The target is the ferredoxin-type protein NapF from Pseudomonadota.

Target sequence: MRPPWALPEALFIDACTRCGECLTACPTGLLVKGDGGFPEADFTVGRAPEGCTFCGDCRQSCKPLALREQPGQSPWSLRAFFSVDCLTDHNVVCRTCGELCDVGAIHFPPTVGGVARPQLDSAACTGCGACLADCPTRAIRIAPPNFPSLALRGAA

Starting minibinder sequence: NEKKKLLIKFMKERRPYLIKLIKKYKKFRKKKKKKSSKKYLKRLKRRIIITIKQFIEHIIQIL

All structures and outcomes here are computed predictions, untested by experiment.

## Round 1: lysine 53

Q: Is K53->V, in the binder's second helix, a gain or a loss for binding?

A: Seemingly neither; the prediction is a wash. Lysine forms a salt bridge with target E99, while valine finds no lasting partner, so that bridge appears dispensable. The starting design remains the current lead.

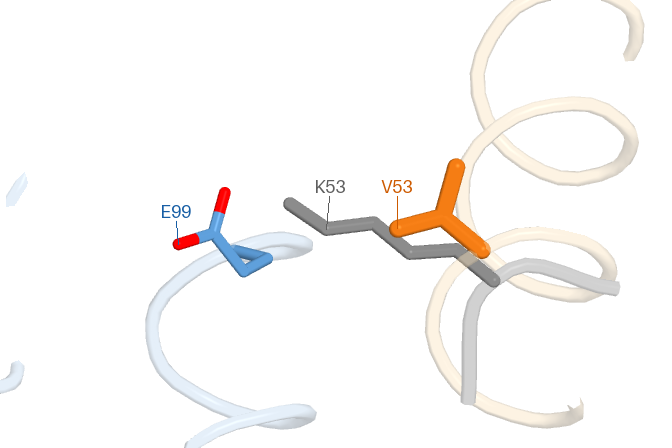
Binder K53->V beside target E99, with the old side chain gray, the new one orange and the target residue blue. Each close-up shows one of several predicted models, with close polar atoms joined by dashes; the description keeps to bonds found in a majority of the models.

## Round 2: isoleucine 50

Q: Does I50->Y, in the same helix, compromise recognition of the target?

A: Yes, predicted recognition suffers. Isoleucine rests against target E99 and L100; with tyrosine, the binder cannot be placed reliably. The ring may be too bulky for this spot, and isoleucine stays.

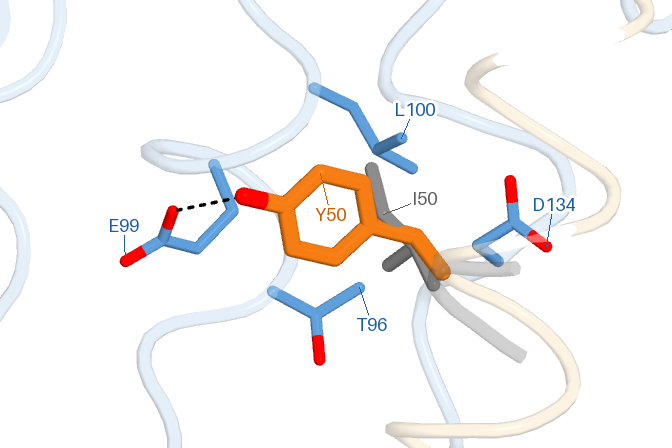
Binder I50->Y with target T96, E99, L100 and D134.

## Round 3: tyrosine 40

Q: Which better describes the Y40->Q variant: a stronger binder than the current lead, or a weaker one?

A: Neither; it is predicted to bind about equally. This second-helix tyrosine lies against target T28 and E50, whereas glutamine meets target P27 and hydrogen-bonds to T53. Target E50 also switches its salt bridge from binder R47 to K24. The exchanges may cancel out, and the substitution is not kept.

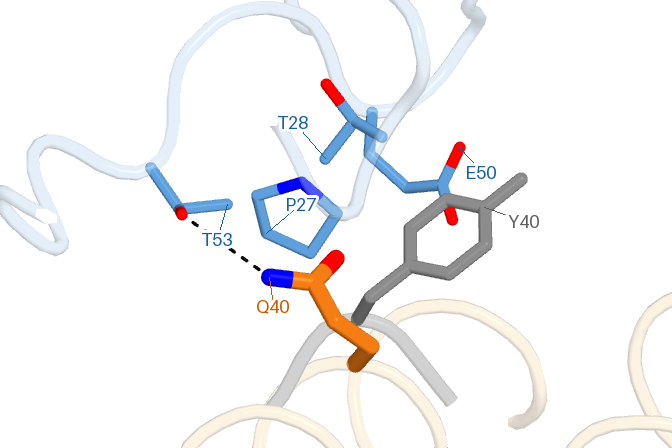
Binder Y40->Q with target P27, T28, E50 and T53.

## Round 4: glutamate 57

Q: Does the E57->Q variant still hold onto the target as well as before?

A: Yes, about as well, as modelled. Glutamine removes a second-helix negative charge near target E99, but only grazes target V93, C94 and R95. Some first-helix contacts also go, perhaps offsetting any relief from repulsion. The current lead stands.

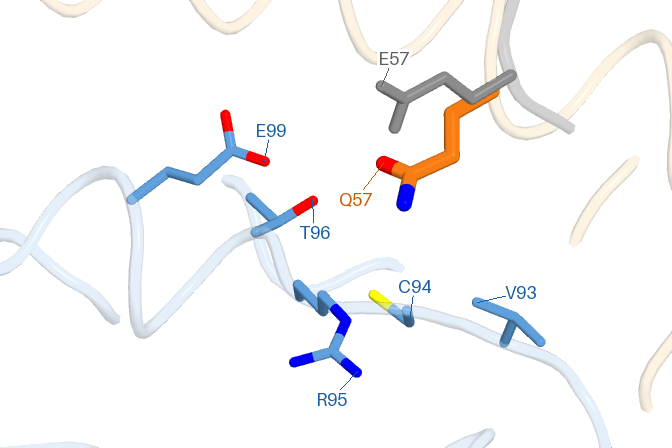
Binder E57->Q with target V93, C94, R95 and E99.

## Round 5: lysine 39

Q: Would you call K39->M a gain or a loss for binding?

A: A wash, by prediction. Methionine keeps the second helix touching target T53 but gives up lysine's hydrogen bond to that residue's backbone, suggesting the bond adds little. The substitution is set aside.

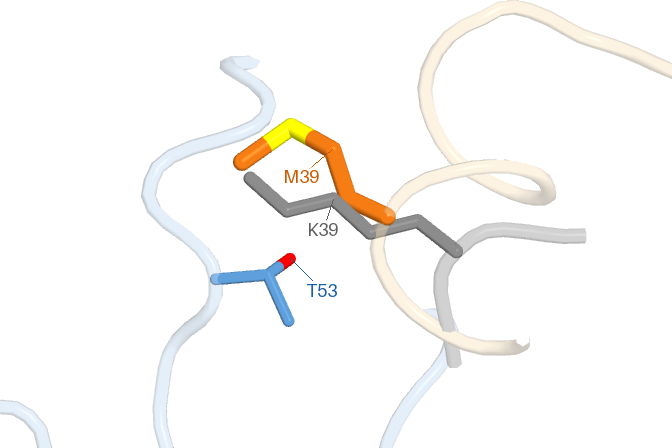
Binder K39->M with target T53.

## Round 6: histidine 58

Q: Does H58->F compromise recognition of the target?

A: No, predicted recognition improves. Histidine, late in the second helix, only brushes target L87, V93, C94 and P136. Phenylalanine settles against L87, C94 and P136, probably because a nonpolar ring better suits this hydrophobic patch. This variant becomes the current lead.

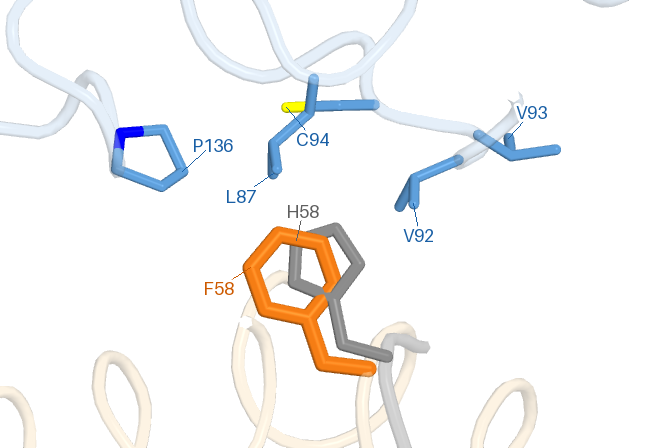
Binder H58->F with target L87, V92, V93, C94 and P136.

## Round 7: isoleucine 50

Q: Is the I50->V variant a stronger binder than the current lead, or a weaker one?

A: A stronger one, as computed. Valine retains isoleucine's contacts with target E99 and L100 and adds T96, while binder K24 gains a salt bridge to target E50. Alongside the tyrosine result, this suggests that a small side chain lets the helix seat better. V50 is carried forward.

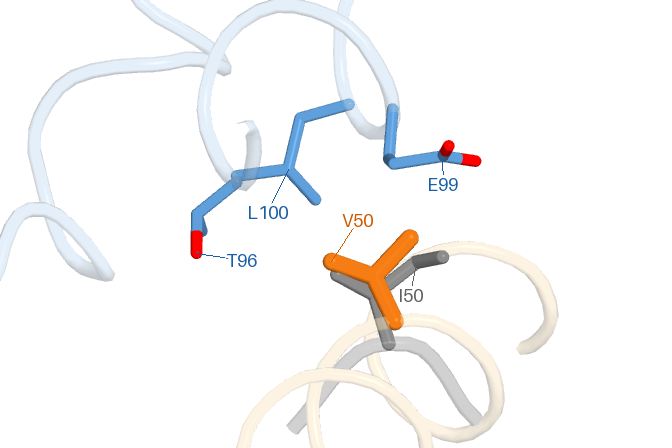
Binder I50->V with target T96, E99 and L100.

## Round 8: tyrosine 17

Q: With Y17->H in its first helix, does the binder hold on as well as before?

A: Yes, and it is predicted to hold even better. Both side chains hydrogen-bond to target D134. Elsewhere, binder R47 gains contact with target A133 while other contacts drop away, so the cause of the improvement is unclear. H17 joins the current lead.

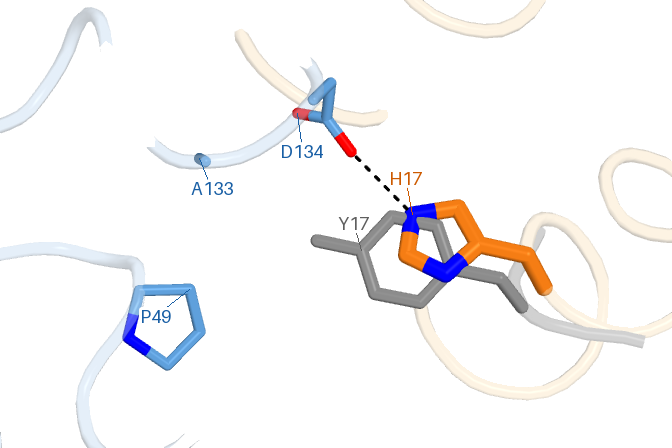
Binder Y17->H with target P49, A133 and D134.

## Round 9: arginine 47

Q: In your view, is R47->K a gain or a loss for binding?

A: Seemingly a loss, by prediction. This second-helix arginine forms salt bridges with target E50 and D134. Lysine keeps only the latter, though it hydrogen-bonds to the target backbone at P49 and A130. Arginine's broad charged group may span the acids better, and it stays.

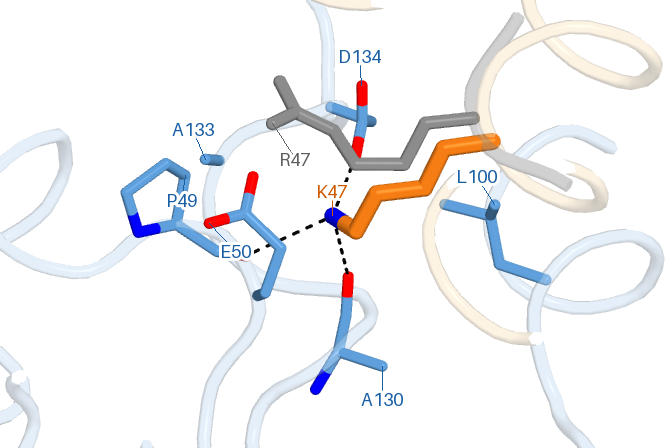
Binder R47->K with target P49, E50, A130 and D134.

## Round 10: arginine 43

Q: Does R43->I compromise recognition of the target?

A: Yes, modelled recognition is compromised. From the second helix, arginine pairs with target D102 and hydrogen-bonds to the target backbone at E50 and C52. Isoleucine merely leans on target E50 and T53. Losing the polar links is the likely cost, and the current lead is unchanged.

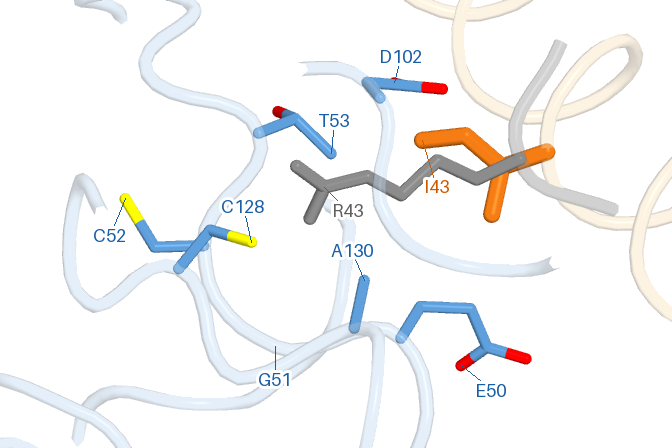
Binder R43->I with target E50, C52, T53 and D102.

## Round 11: serine 36

Q: Which better describes the S36->M variant: stronger than the current lead, or weaker?

A: Weaker, as predicted. Serine, early in the second helix, touches target C55 and hydrogen-bonds to target D57. Methionine contacts both, plus target P27, but loses the hydrogen bond. A small hydroxyl seems the better neighbour for this acid, so serine remains.

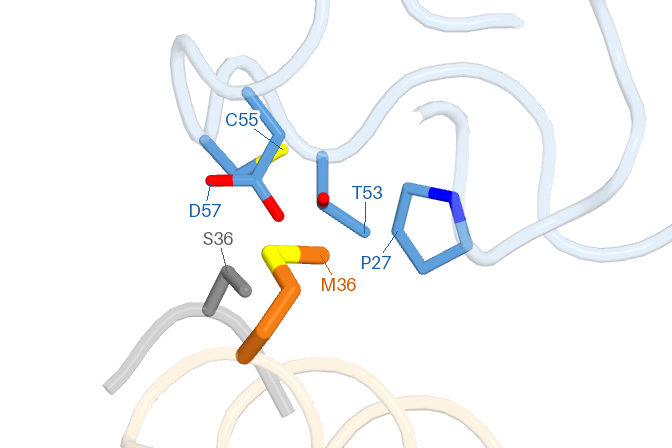
Binder S36->M with target P27, T53, C55 and D57.

## Round 12: leucine 44

Q: Does the L44->K variant still hold onto the target as well as before?

A: No, it is expected to hold less well. This second-helix leucine sits against target E50. Lysine keeps the contact and adds a salt bridge, but binder K24 loses its own bridge to E50. The new charge may simply displace an existing partner. Leucine is retained.

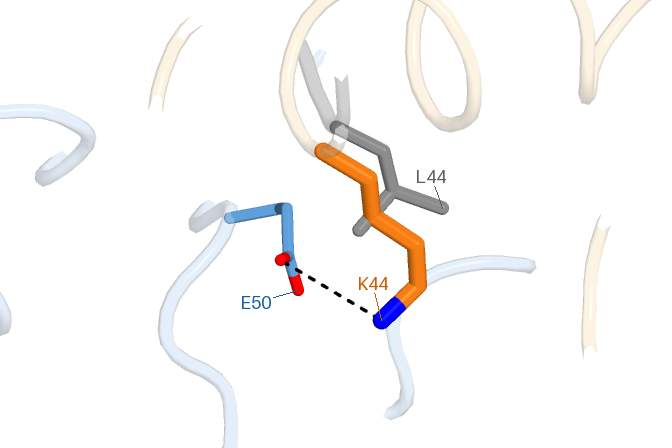
Binder L44->K with target E50.

## Round 13: tyrosine 40

Q: Would you judge Y40->D a gain or a loss for binding?

A: A large predicted loss. Tyrosine now lies against target P27, T28 and E50; aspartate makes no stable contact, and binder S36 comes away from target C55 and D57. Since neutral glutamine is tolerated in round 3, the likely trouble is a short, negative side chain near target E50. Tyrosine stays.

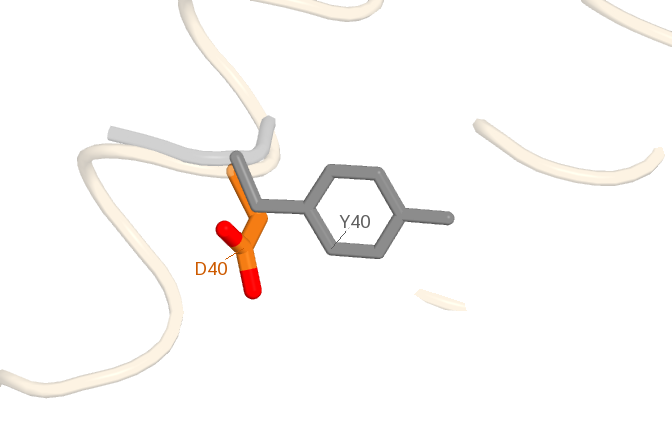
Binder Y40->D, with the old binder laid onto the new pose and no target residue close enough to be drawn.

## Round 14: arginine 43

Q: Does R43->M compromise recognition of the target?

A: Yes, computed recognition declines. Methionine touches only target E50, without arginine's backbone hydrogen bonds or its salt bridge to target D102. With both branched and flexible nonpolar replacements falling short, the site appears to need the charged, hydrogen-bonding tip. Arginine is kept.

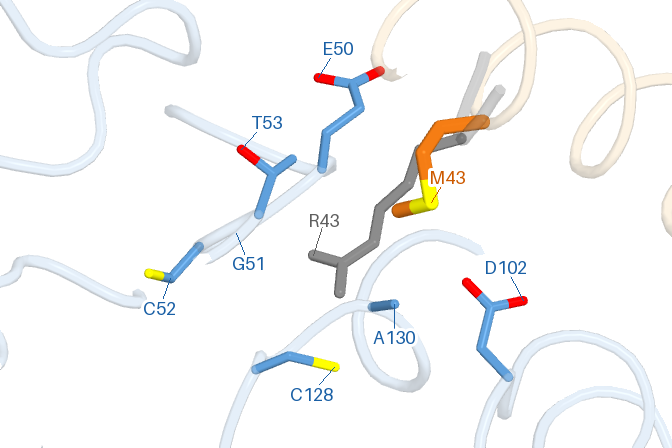
Binder R43->M with target E50, C52, T53 and D102.

## Round 15: arginine 14

Q: Is the R14->H variant a stronger binder than the current lead, or a weaker one?

A: Neither; predicted binding is about the same. This first-helix arginine forms a salt bridge with target D134, and histidine has no persistent contact. The bridge may be redundant, since binder H17 and R47 also engage that acid. The current lead stands.

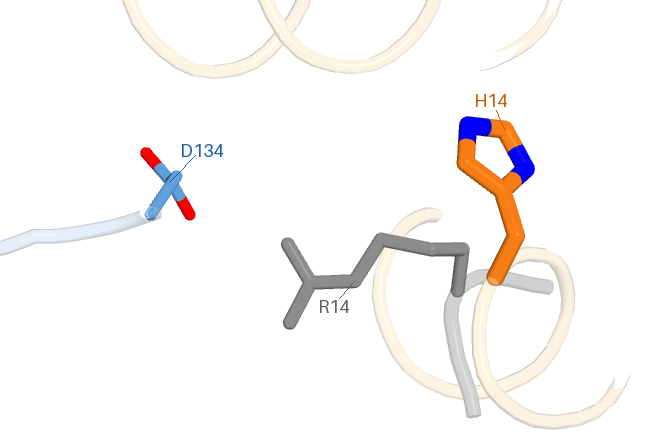
Binder R14->H with target D134.

## Round 16: lysine 3

Q: With K3->R, does the binder still hold on as well as before?

A: No, its modelled hold weakens. Lysine, at the start of the first helix, rests on target V92, whereas arginine hydrogen-bonds to the backbone of target N91. Binder F58 also loses touch with target C94 and P136, which may account for the decline. Lysine remains.

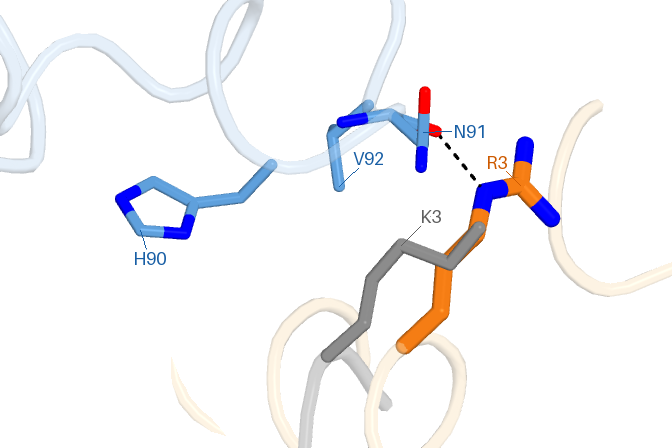
Binder K3->R with target H90, N91 and V92.

## Round 17: phenylalanine 10

Q: Is F10->I, in your view, a gain or a loss for binding?

A: Seemingly a gain, by prediction. This first-helix phenylalanine contacts target P136, and isoleucine reaches target L87 as well. Binder F58 regains target L87, and binder V50 regains target T96. The smaller, branched side chain may let both helices fit more snugly. I10 is adopted.

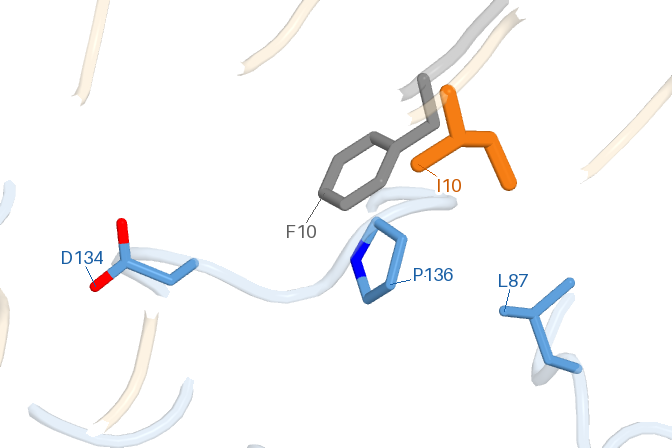
Binder F10->I with target L87, D134 and P136.

## What the target asks of a binder

The best design overall carries F10->I + Y17->H + I50->V + H58->F. It is predicted to bind far better than the starting design, with a confidently modelled interface.

Final sequence: NEKKKLLIKIMKERRPHLIKLIKKYKKFRKKKKKKSSKKYLKRLKRRIIVTIKQFIEFIIQIL

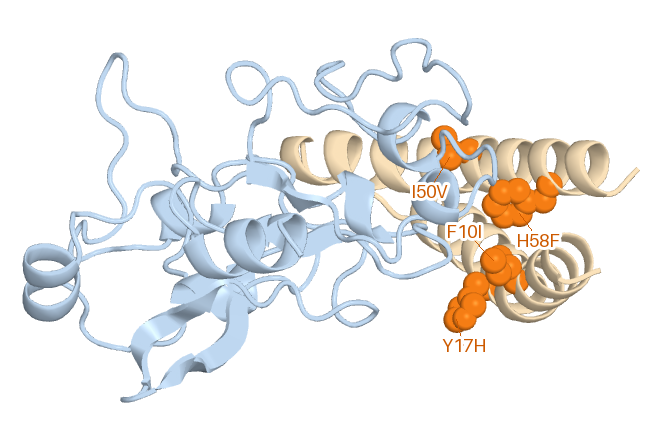
The whole final complex, with the target pale blue, the binder pale orange and the side chains that differ from the start as orange spheres.

The predictions favor a second helix that faces the target's acids with arginines: binder R43 and R46 pair with target D102, and binder R47 with target E50 and D134. Nearby, they favor a small hydrogen-bonding side chain at binder position 36 and an uncharged one, tyrosine or glutamine, at 40.

They also favor well-fitted hydrophobic side chains: binder F58 and I10 on target L87 and P136, and compact binder V50 against target T96, E99 and L100. Histidine is preferred to tyrosine at binder position 17, for reasons the contacts leave open.

The changes they disfavor in the binder are a negative charge at 40 above all, then a bulky ring at 50, nonpolar replacements at 36 or 43, lysine at 44 or 47, and arginine at 3. A salt bridge alone promises little: those of binder R14 and K53 can each go at little predicted cost.